# Tuning a nanobody against a Rap1a immunity protein domain

The surface this nanobody covers lies toward the C-terminal end of a bacterial Rap1a immunity protein domain-containing protein. It consists mainly of two helical stretches and the proline-containing tail that follows them, and it mixes small hydrophobic patches with polar side chains and accessible backbone.

Target sequence: MQRLPISLAAVLFSLPASAFDTSTQMTGAGFSSACTRANESWIGFCNGYIQAAVDSVQKSDGICIPSGTTRTELVTLVEKAITGSDQLKALNANEAVHLVMRQSYPCP

Starting nanobody: AVQLQASGGGFVQPGGSLRLSCAASGFTFSRSFMNWFRQAPGKEREFVSEIYPGGIITYYADSVKGRFTISRDNSKNTVYLQMNSLRAEDTATYYCAKTNGPFGSRERYEYWGQGTQVTVSS

Modelled complex:
Amino acid sequence: MQRLPISLAAVLFSLPASAFDTSTQMTGAGFSSACTRANESWIGFCNGYIQAAVDSVQKSDGICIPSGTTRTELVTLVEKAITGSDQLKALNANEAVHLVMRQSYPCP
Amino acid sequence: AVQLQASGGGFVQPGGSLRLSCAASGFTFSRSFMNWFRQAPGKEREFVSEIYPGGIITYYADSVKGRFTISRDNSKNTVYLQMNSLRAEDTATYYCAKTNGPFGSRERYEYWGQGTQVTVSS
């Protein structure tokens, strides 16, 4: 394992890199919980999350969102899809969002 | 013109299985949300299942969950409904439908084909 930066008597303040790579990630269930709340700050979170997911779409992702599709339509689409599926709730939230977008708007 | 042709209905005993097919033409099938609905005599048409254009995301009414499976073959413009563990209450005319968005979408449009009769009786 990696060397510790401290003496043997001190508590190890560094965590293994693997301890952070999954524990801070949101699941689809976490996304669904956040996006179904009526509070304005959570509405802002949901809109921002979906906008970031849209902005990160690559041509190779196979996602072809029609011109004129609004962010509200995308938020509604994704929120309802994830909320209604235990399988999507179990995924990483970003993966679930992109899967819903790819499944809803496949490229020709 | 949009055409949806459902087939594969018939008579079956409780606990039996049937597979419905719906052939589609006149629209871009691979970009359409596809649904199955059913209507028993004297009752309103009810939602059974939905499949997204990509073929992976699916939804089911609680009454059929675990027993029915929706699938699609975009190369054949066909959607299927595999019905297992059939019960008397599944007796209905089954319809396939296309929409331009998922169930609950603001501007969702539904187009219905001819139905196929499923009768479950001992």

Residues are numbered sequentially along each chain, without an antibody numbering scheme. Every structure here, and every verdict on whether binding rises, falls or holds, is computed rather than measured.

In the starting model, the binder's CDR2 loop gathers around target Q103 and S104, making several hydrogen bonds through its backbone, while binder Y59 reaches target A81. F33 in CDR1 rests against target L77 and S104, and P102 in CDR3 also meets L77. Each variant is made from, and compared with, the best design so far, called the working design.

## Y109→P

The Y109→P variant's affinity for the target is estimated to be higher than that of the starting design. Neither tyrosine nor proline at this CDR3 position holds a lasting contact with the target, so contacts do not explain the gain. Proline restricts backbone rotation and may favor a useful loop shape. The change is carried forward.

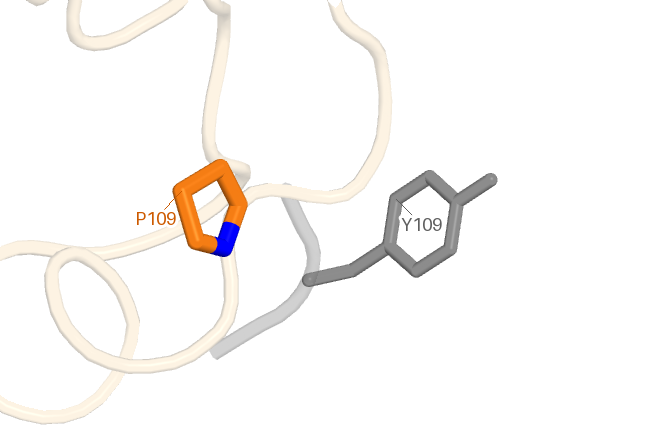
Y109→P, with the old binder laid onto the new pose, the old side chain gray and the new one orange; target residues, blue in other close-ups, are too distant to be drawn. Only one of the repeated predictions is pictured each time, with dashes for its possible hydrogen bonds; only those that persist from model to model count as bonds in the text.

## F103→Y

In a word, the predicted effect of F103→Y is neutral. In CDR3, the phenylalanine only grazes target L77 and K80, and the tyrosine brushes K80 alone. The added hydroxyl seems to find nothing useful to do at so light a contact. The working design keeps F103.

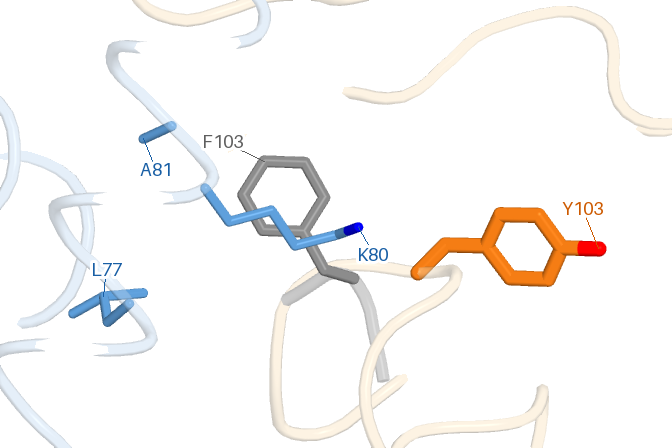
F103→Y beside target L77, K80 and A81.

## I56→L

Checked in silico, I56→L looks like a wash. Both isomers lie against target Q103 and hydrogen-bond to it through the CDR2 backbone. Nearby, binder G54 and I57 each lose a backbone hydrogen bond to Q103, with no evident net cost. The change is not adopted.

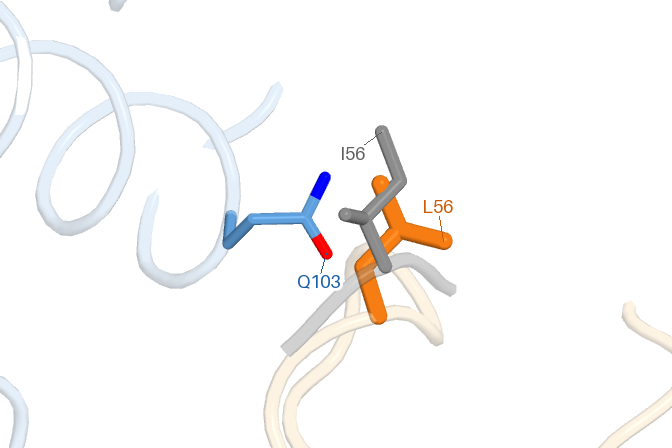
I56→L beside target Q103.

## I56→T

I56→T in the binder is predicted to weaken binding. Isoleucine leans on target Q103, but the threonine variant cannot be placed reliably, so its contacts are unknown. Threonine keeps the branched shape while being smaller and more polar. Since leucine is tolerated, the position probably needs a sizeable nonpolar group against the glutamine. I56 stays.

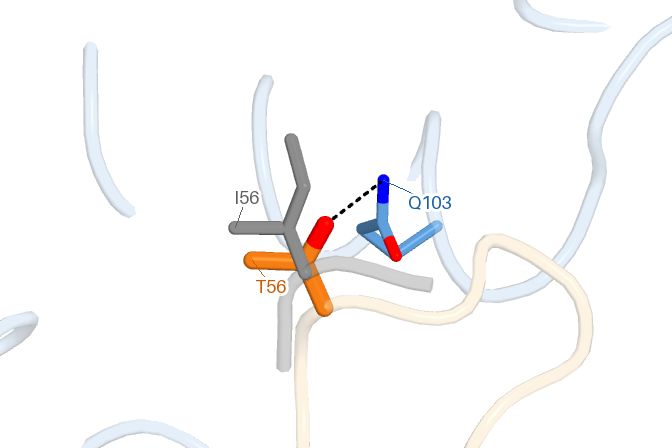
I56→T beside target Q103.

## R31→D

The computed effect of R31→D on binding is strongly unfavorable. The CDR1 arginine touches target P108, and the aspartate variant yields no trustworthy arrangement of the complex. P108 ends the modelled target chain, so one possibility is that aspartate brings a negative charge too near the terminal carboxylate. The working design retains R31.

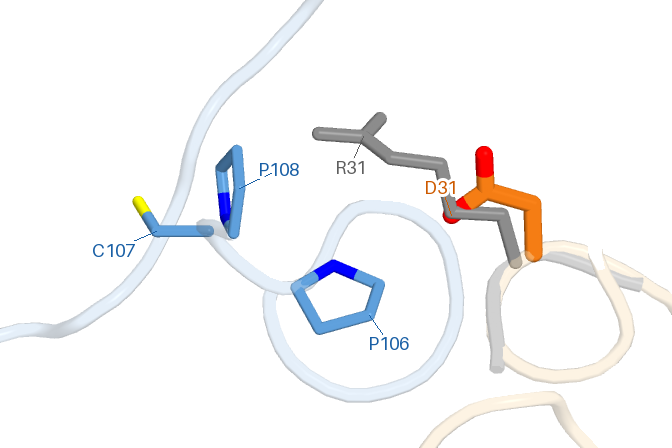
R31→D near target P106, C107 and P108.

## Y52→H

With Y52→H, the binder is predicted to rank above the working design. This CDR2 position trades tyrosine's packing against target Q103 for a hydrogen bond from histidine to target S104. The smaller ring has nitrogens that can donate or accept a hydrogen bond, a plausible match for a serine hydroxyl.

The surroundings adjust too. Binder I57 gains contact with target A81, binder Y59 moves its packing from target A81 to K80, and binder F103 reaches target T76. Binder G54 and I57 each give up a backbone hydrogen bond to target Q103. The benefit may come from this resettling as well as from the new bond. H52 joins P109 in the working design.

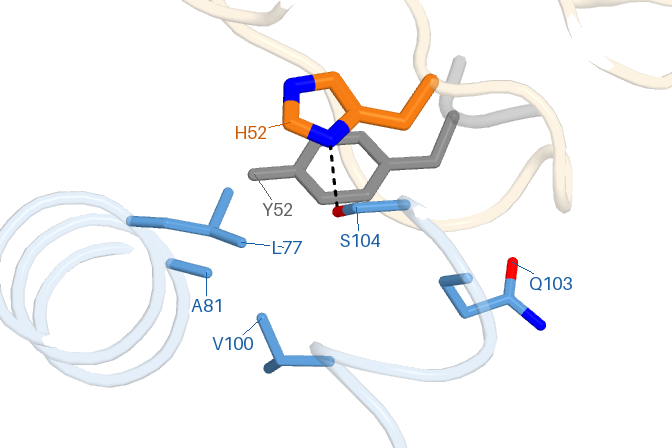
Y52→H among target L77, A81, V100, Q103 and S104.

## F33→I

The F33→I variant's affinity is estimated to be far lower than that of the working design. The CDR1 phenylalanine rests on target S104, whereas isoleucine maintains no contact with the target. The shorter, branched side chain probably cannot span the same gap, despite being hydrophobic. A new contact between binder P102 and target Y105 does not make up the loss, and F33 stays.

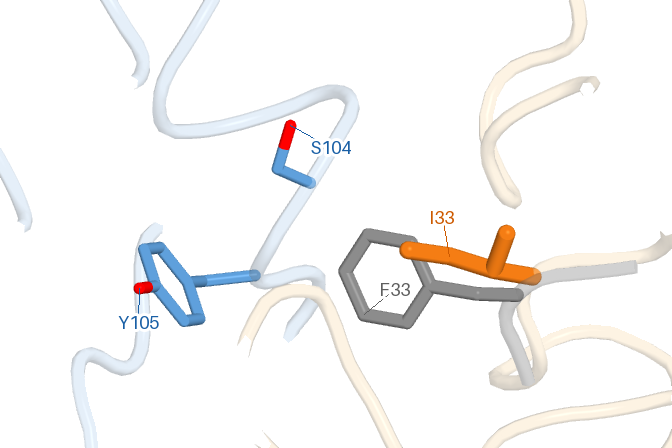
F33→I beside target S104 and Y105.

## R31→G

Summed up in a word, the prediction for R31→G is neutral. Removing the side chain removes its contact with target P108, which therefore seems dispensable. This sharpens the reading of R31→D: that penalty more likely comes from introducing aspartate than from losing arginine. With no gain on offer, R31 remains.

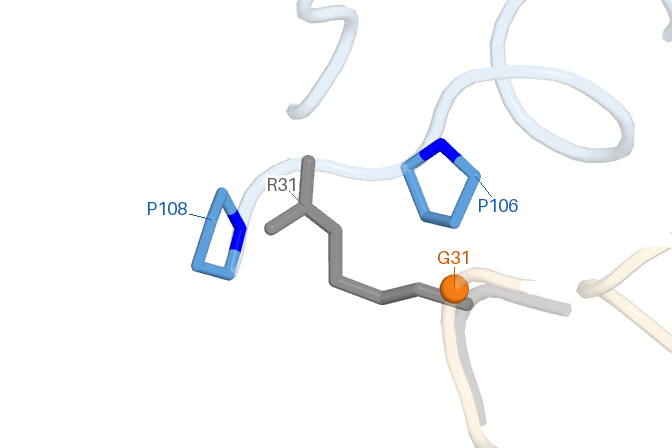
R31→G near target P106 and P108.

## P102→F

Checked in silico, P102→F looks like a major downgrade. The CDR3 proline sits against target L77, and the phenylalanine variant has no dependable modelled position. A large aromatic ring may crowd this helix surface, and replacing proline also frees the loop's backbone. The change is dropped.

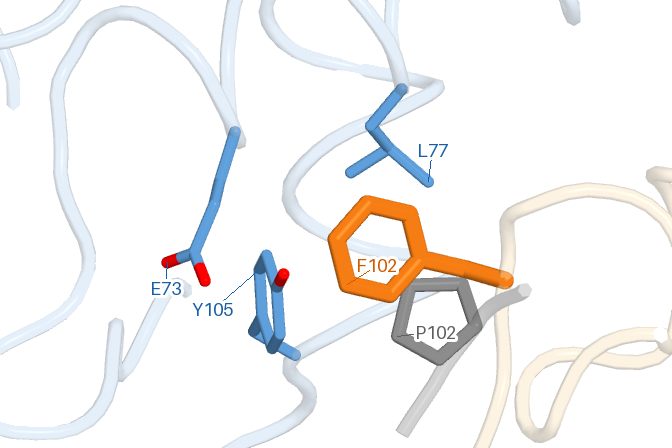
P102→F near target E73, L77 and Y105.

## Y59→L

Y59→L in the binder is expected to weaken binding greatly. At the edge of CDR2, tyrosine both lies against target K80 and hydrogen-bonds to the backbone of target A81. Leucine sustains neither interaction. It is shorter and has no hydroxyl, which suggests that the site rewards a long, flat side chain with a polar tip. Y59 is retained.

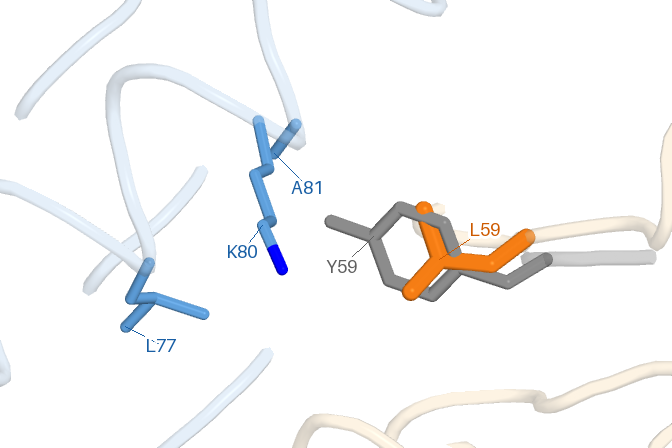
Y59→L near target L77, K80 and A81.

## F33→H

The modelled effect of F33→H on binding is unfavorable. Histidine preserves phenylalanine's packing against target S104 and adds a hydrogen bond to that residue's backbone, so the contacts alone do not explain the decline. Stripping water from a smaller, more polar ring may cost more than the bond repays. The working design keeps F33.

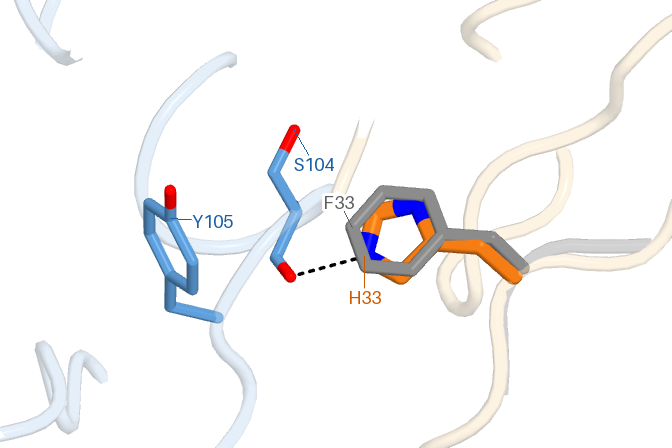
F33→H beside target S104 and Y105.

## I56→L alongside H52

With I56→L, the binder is now predicted to rank above the working design. As before, both residues touch target Q103 and bond to it through their backbone, leaving no visible reason for the gain.

What differs from the earlier, neutral attempt is histidine at binder position 52. The two backbone hydrogen bonds lost in that attempt are already absent after Y52→H, so leucine may now offer a better fit without that cost. A change's value can depend on its neighbors. L56 is carried forward with H52 and P109.

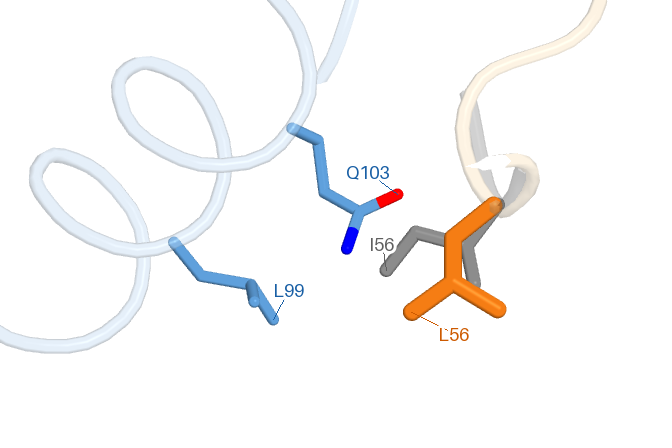
I56→L beside target L99 and Q103.

## H52→Q

The H52→Q variant's estimated affinity falls far below that of the working design. Histidine hydrogen-bonds to target S104, while the glutamine variant's placement is too uncertain to interpret. Glutamine can also form hydrogen bonds, but it is flexible and has no ring. Because both tyrosine and histidine support a defined complex, a rigid, flat shape probably matters here. H52 stays.

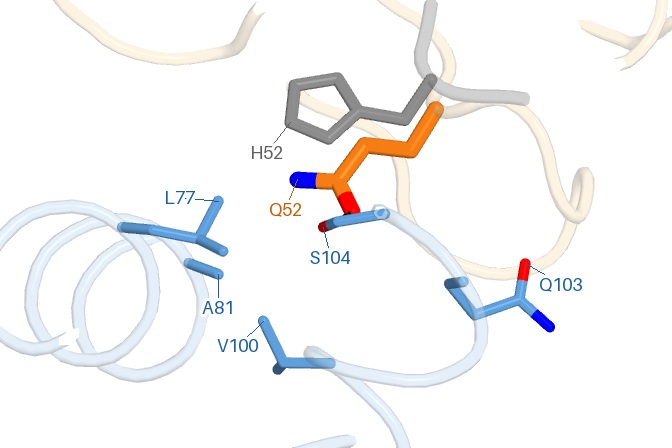
H52→Q among target L77, A81, V100, Q103 and S104.

## P102→V

Put briefly, the prediction for P102→V is much worse. Proline's contact with target L77 gives way to a complex that cannot be modelled with confidence. Valine is nonpolar and close to proline in size, so bulk alone cannot explain both this result and P102→F. The likelier common cause is the loss of proline's ring and the bend it imposes on CDR3. P102 is kept.

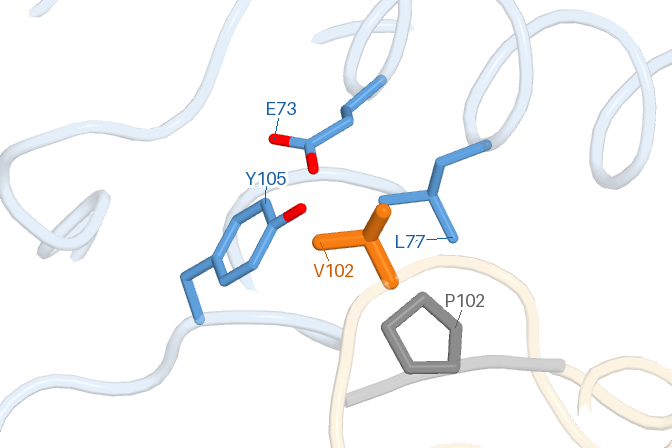
P102→V near target E73, L77 and Y105.

## F33→T

In silico, F33→T looks like a steep downgrade. Phenylalanine in the current working design touches target S104 and Y105, and threonine holds on to neither. The binder also shifts on the target, and its F103 loses contact with target L77 and K80. The CDR1 ring may thus help seat the whole nanobody. Consistent with that, histidine, the only ring among the replacements tried, has the mildest predicted penalty. F33 remains.

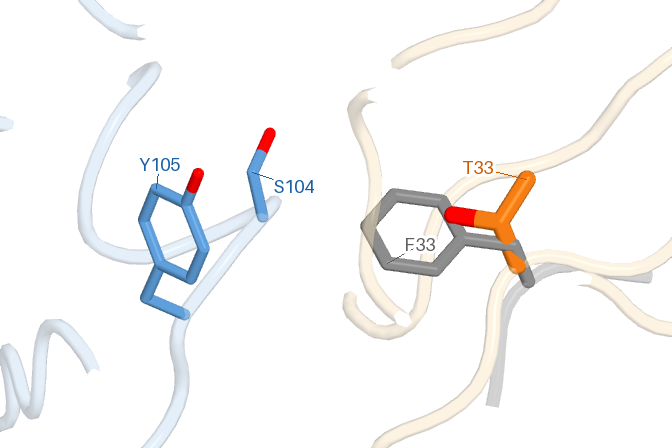
F33→T beside target S104 and Y105.

## P53→L

P53→L in the binder is predicted to weaken binding sharply. The CDR2 proline nestles against target S104 and P106, but leucine retains only P106.

The disturbance spreads. Binder G54 exchanges its bond to the backbone of target Q103 for another hydrogen bond to that residue, and binder H52 gains packing there. Binder R31 leaves target P108 and bonds to the backbone of target C107, while binder F33 loses target Y105. The new contacts apparently cannot replace the close fit that proline supports, and the change is discarded.

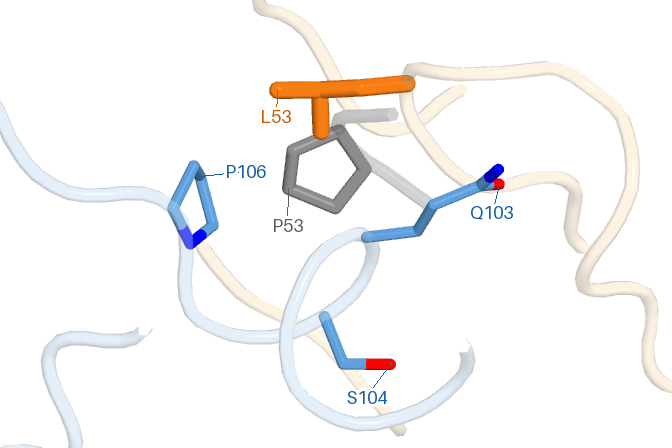
P53→L beside target Q103, S104 and P106.

## P53→Y

The calculated effect of P53→Y on binding is strongly unfavorable. Where proline fits against target S104 and P106, tyrosine leaves the binder without a credible placement. Both replacements at this position are larger than proline and release its backbone constraint, so crowding, a changed CDR2 turn or both could be responsible. P53 stays.

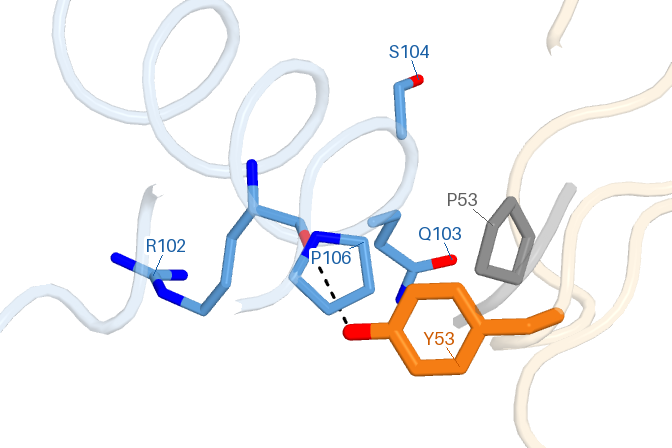
P53→Y near target R102, Q103, S104 and P106.

## The final design: Y52→H/I56→L/Y109→P

The best design overall carries three changes. It is predicted to bind far better than the starting nanobody, and its interface is modelled with confidence.

Final sequence: AVQLQASGGGFVQPGGSLRLSCAASGFTFSRSFMNWFRQAPGKEREFVSEIHPGGLITYYADSVKGRFTISRDNSKNTVYLQMNSLRAEDTATYYCAKTNGPFGSRERPEYWGQGTQVTVSS

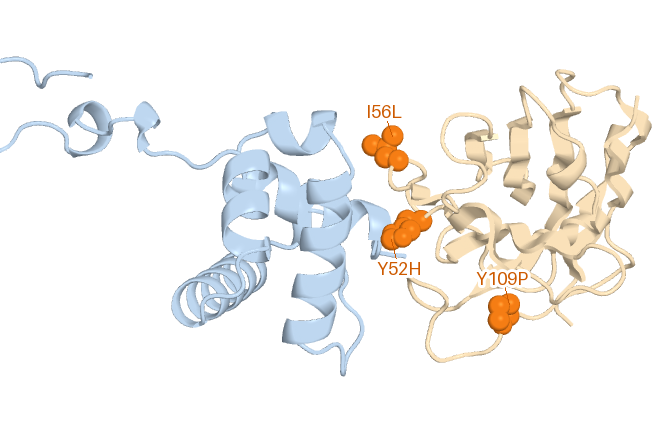
The whole final complex, with the target pale blue, the binder pale orange and the side chains of Y52→H/I56→L/Y109→P as orange spheres.

## What this target wants from a binder

The predictions favor a closely fitted CDR2 over target Q103 and S104. On the binder, that means histidine at 52 to hydrogen-bond to S104, proline at 53 against target S104 and P106, and backbone hydrogen bonds from positions 54 to 56 to Q103. Binder position 56 prefers a sizeable nonpolar side chain, with leucine ahead once H52 is present. Binder I57 touches both helical stretches, though it is never varied.

Around this center, the models favor binder F33 against target S104 and Y105, binder Y59 against target K80 and A81, and binder P102 against target L77. Proline is also preferred to tyrosine at binder position 109, despite making no steady contact. In the final model, binder F103 covers target T76, L77 and K80, and binder R106 forms a salt bridge with target E73, whose contribution is untested.

The predictions argue against replacing binder P53 or P102, exchanging the rings at 33, 52 or 59 for the open-chain residues tried, or placing threonine at 56. Binder position 31 tolerates losing its side chain but disfavors aspartate. Finally, F33→H cautions against giving up a well-fitted nonpolar ring just to gain a hydrogen bond.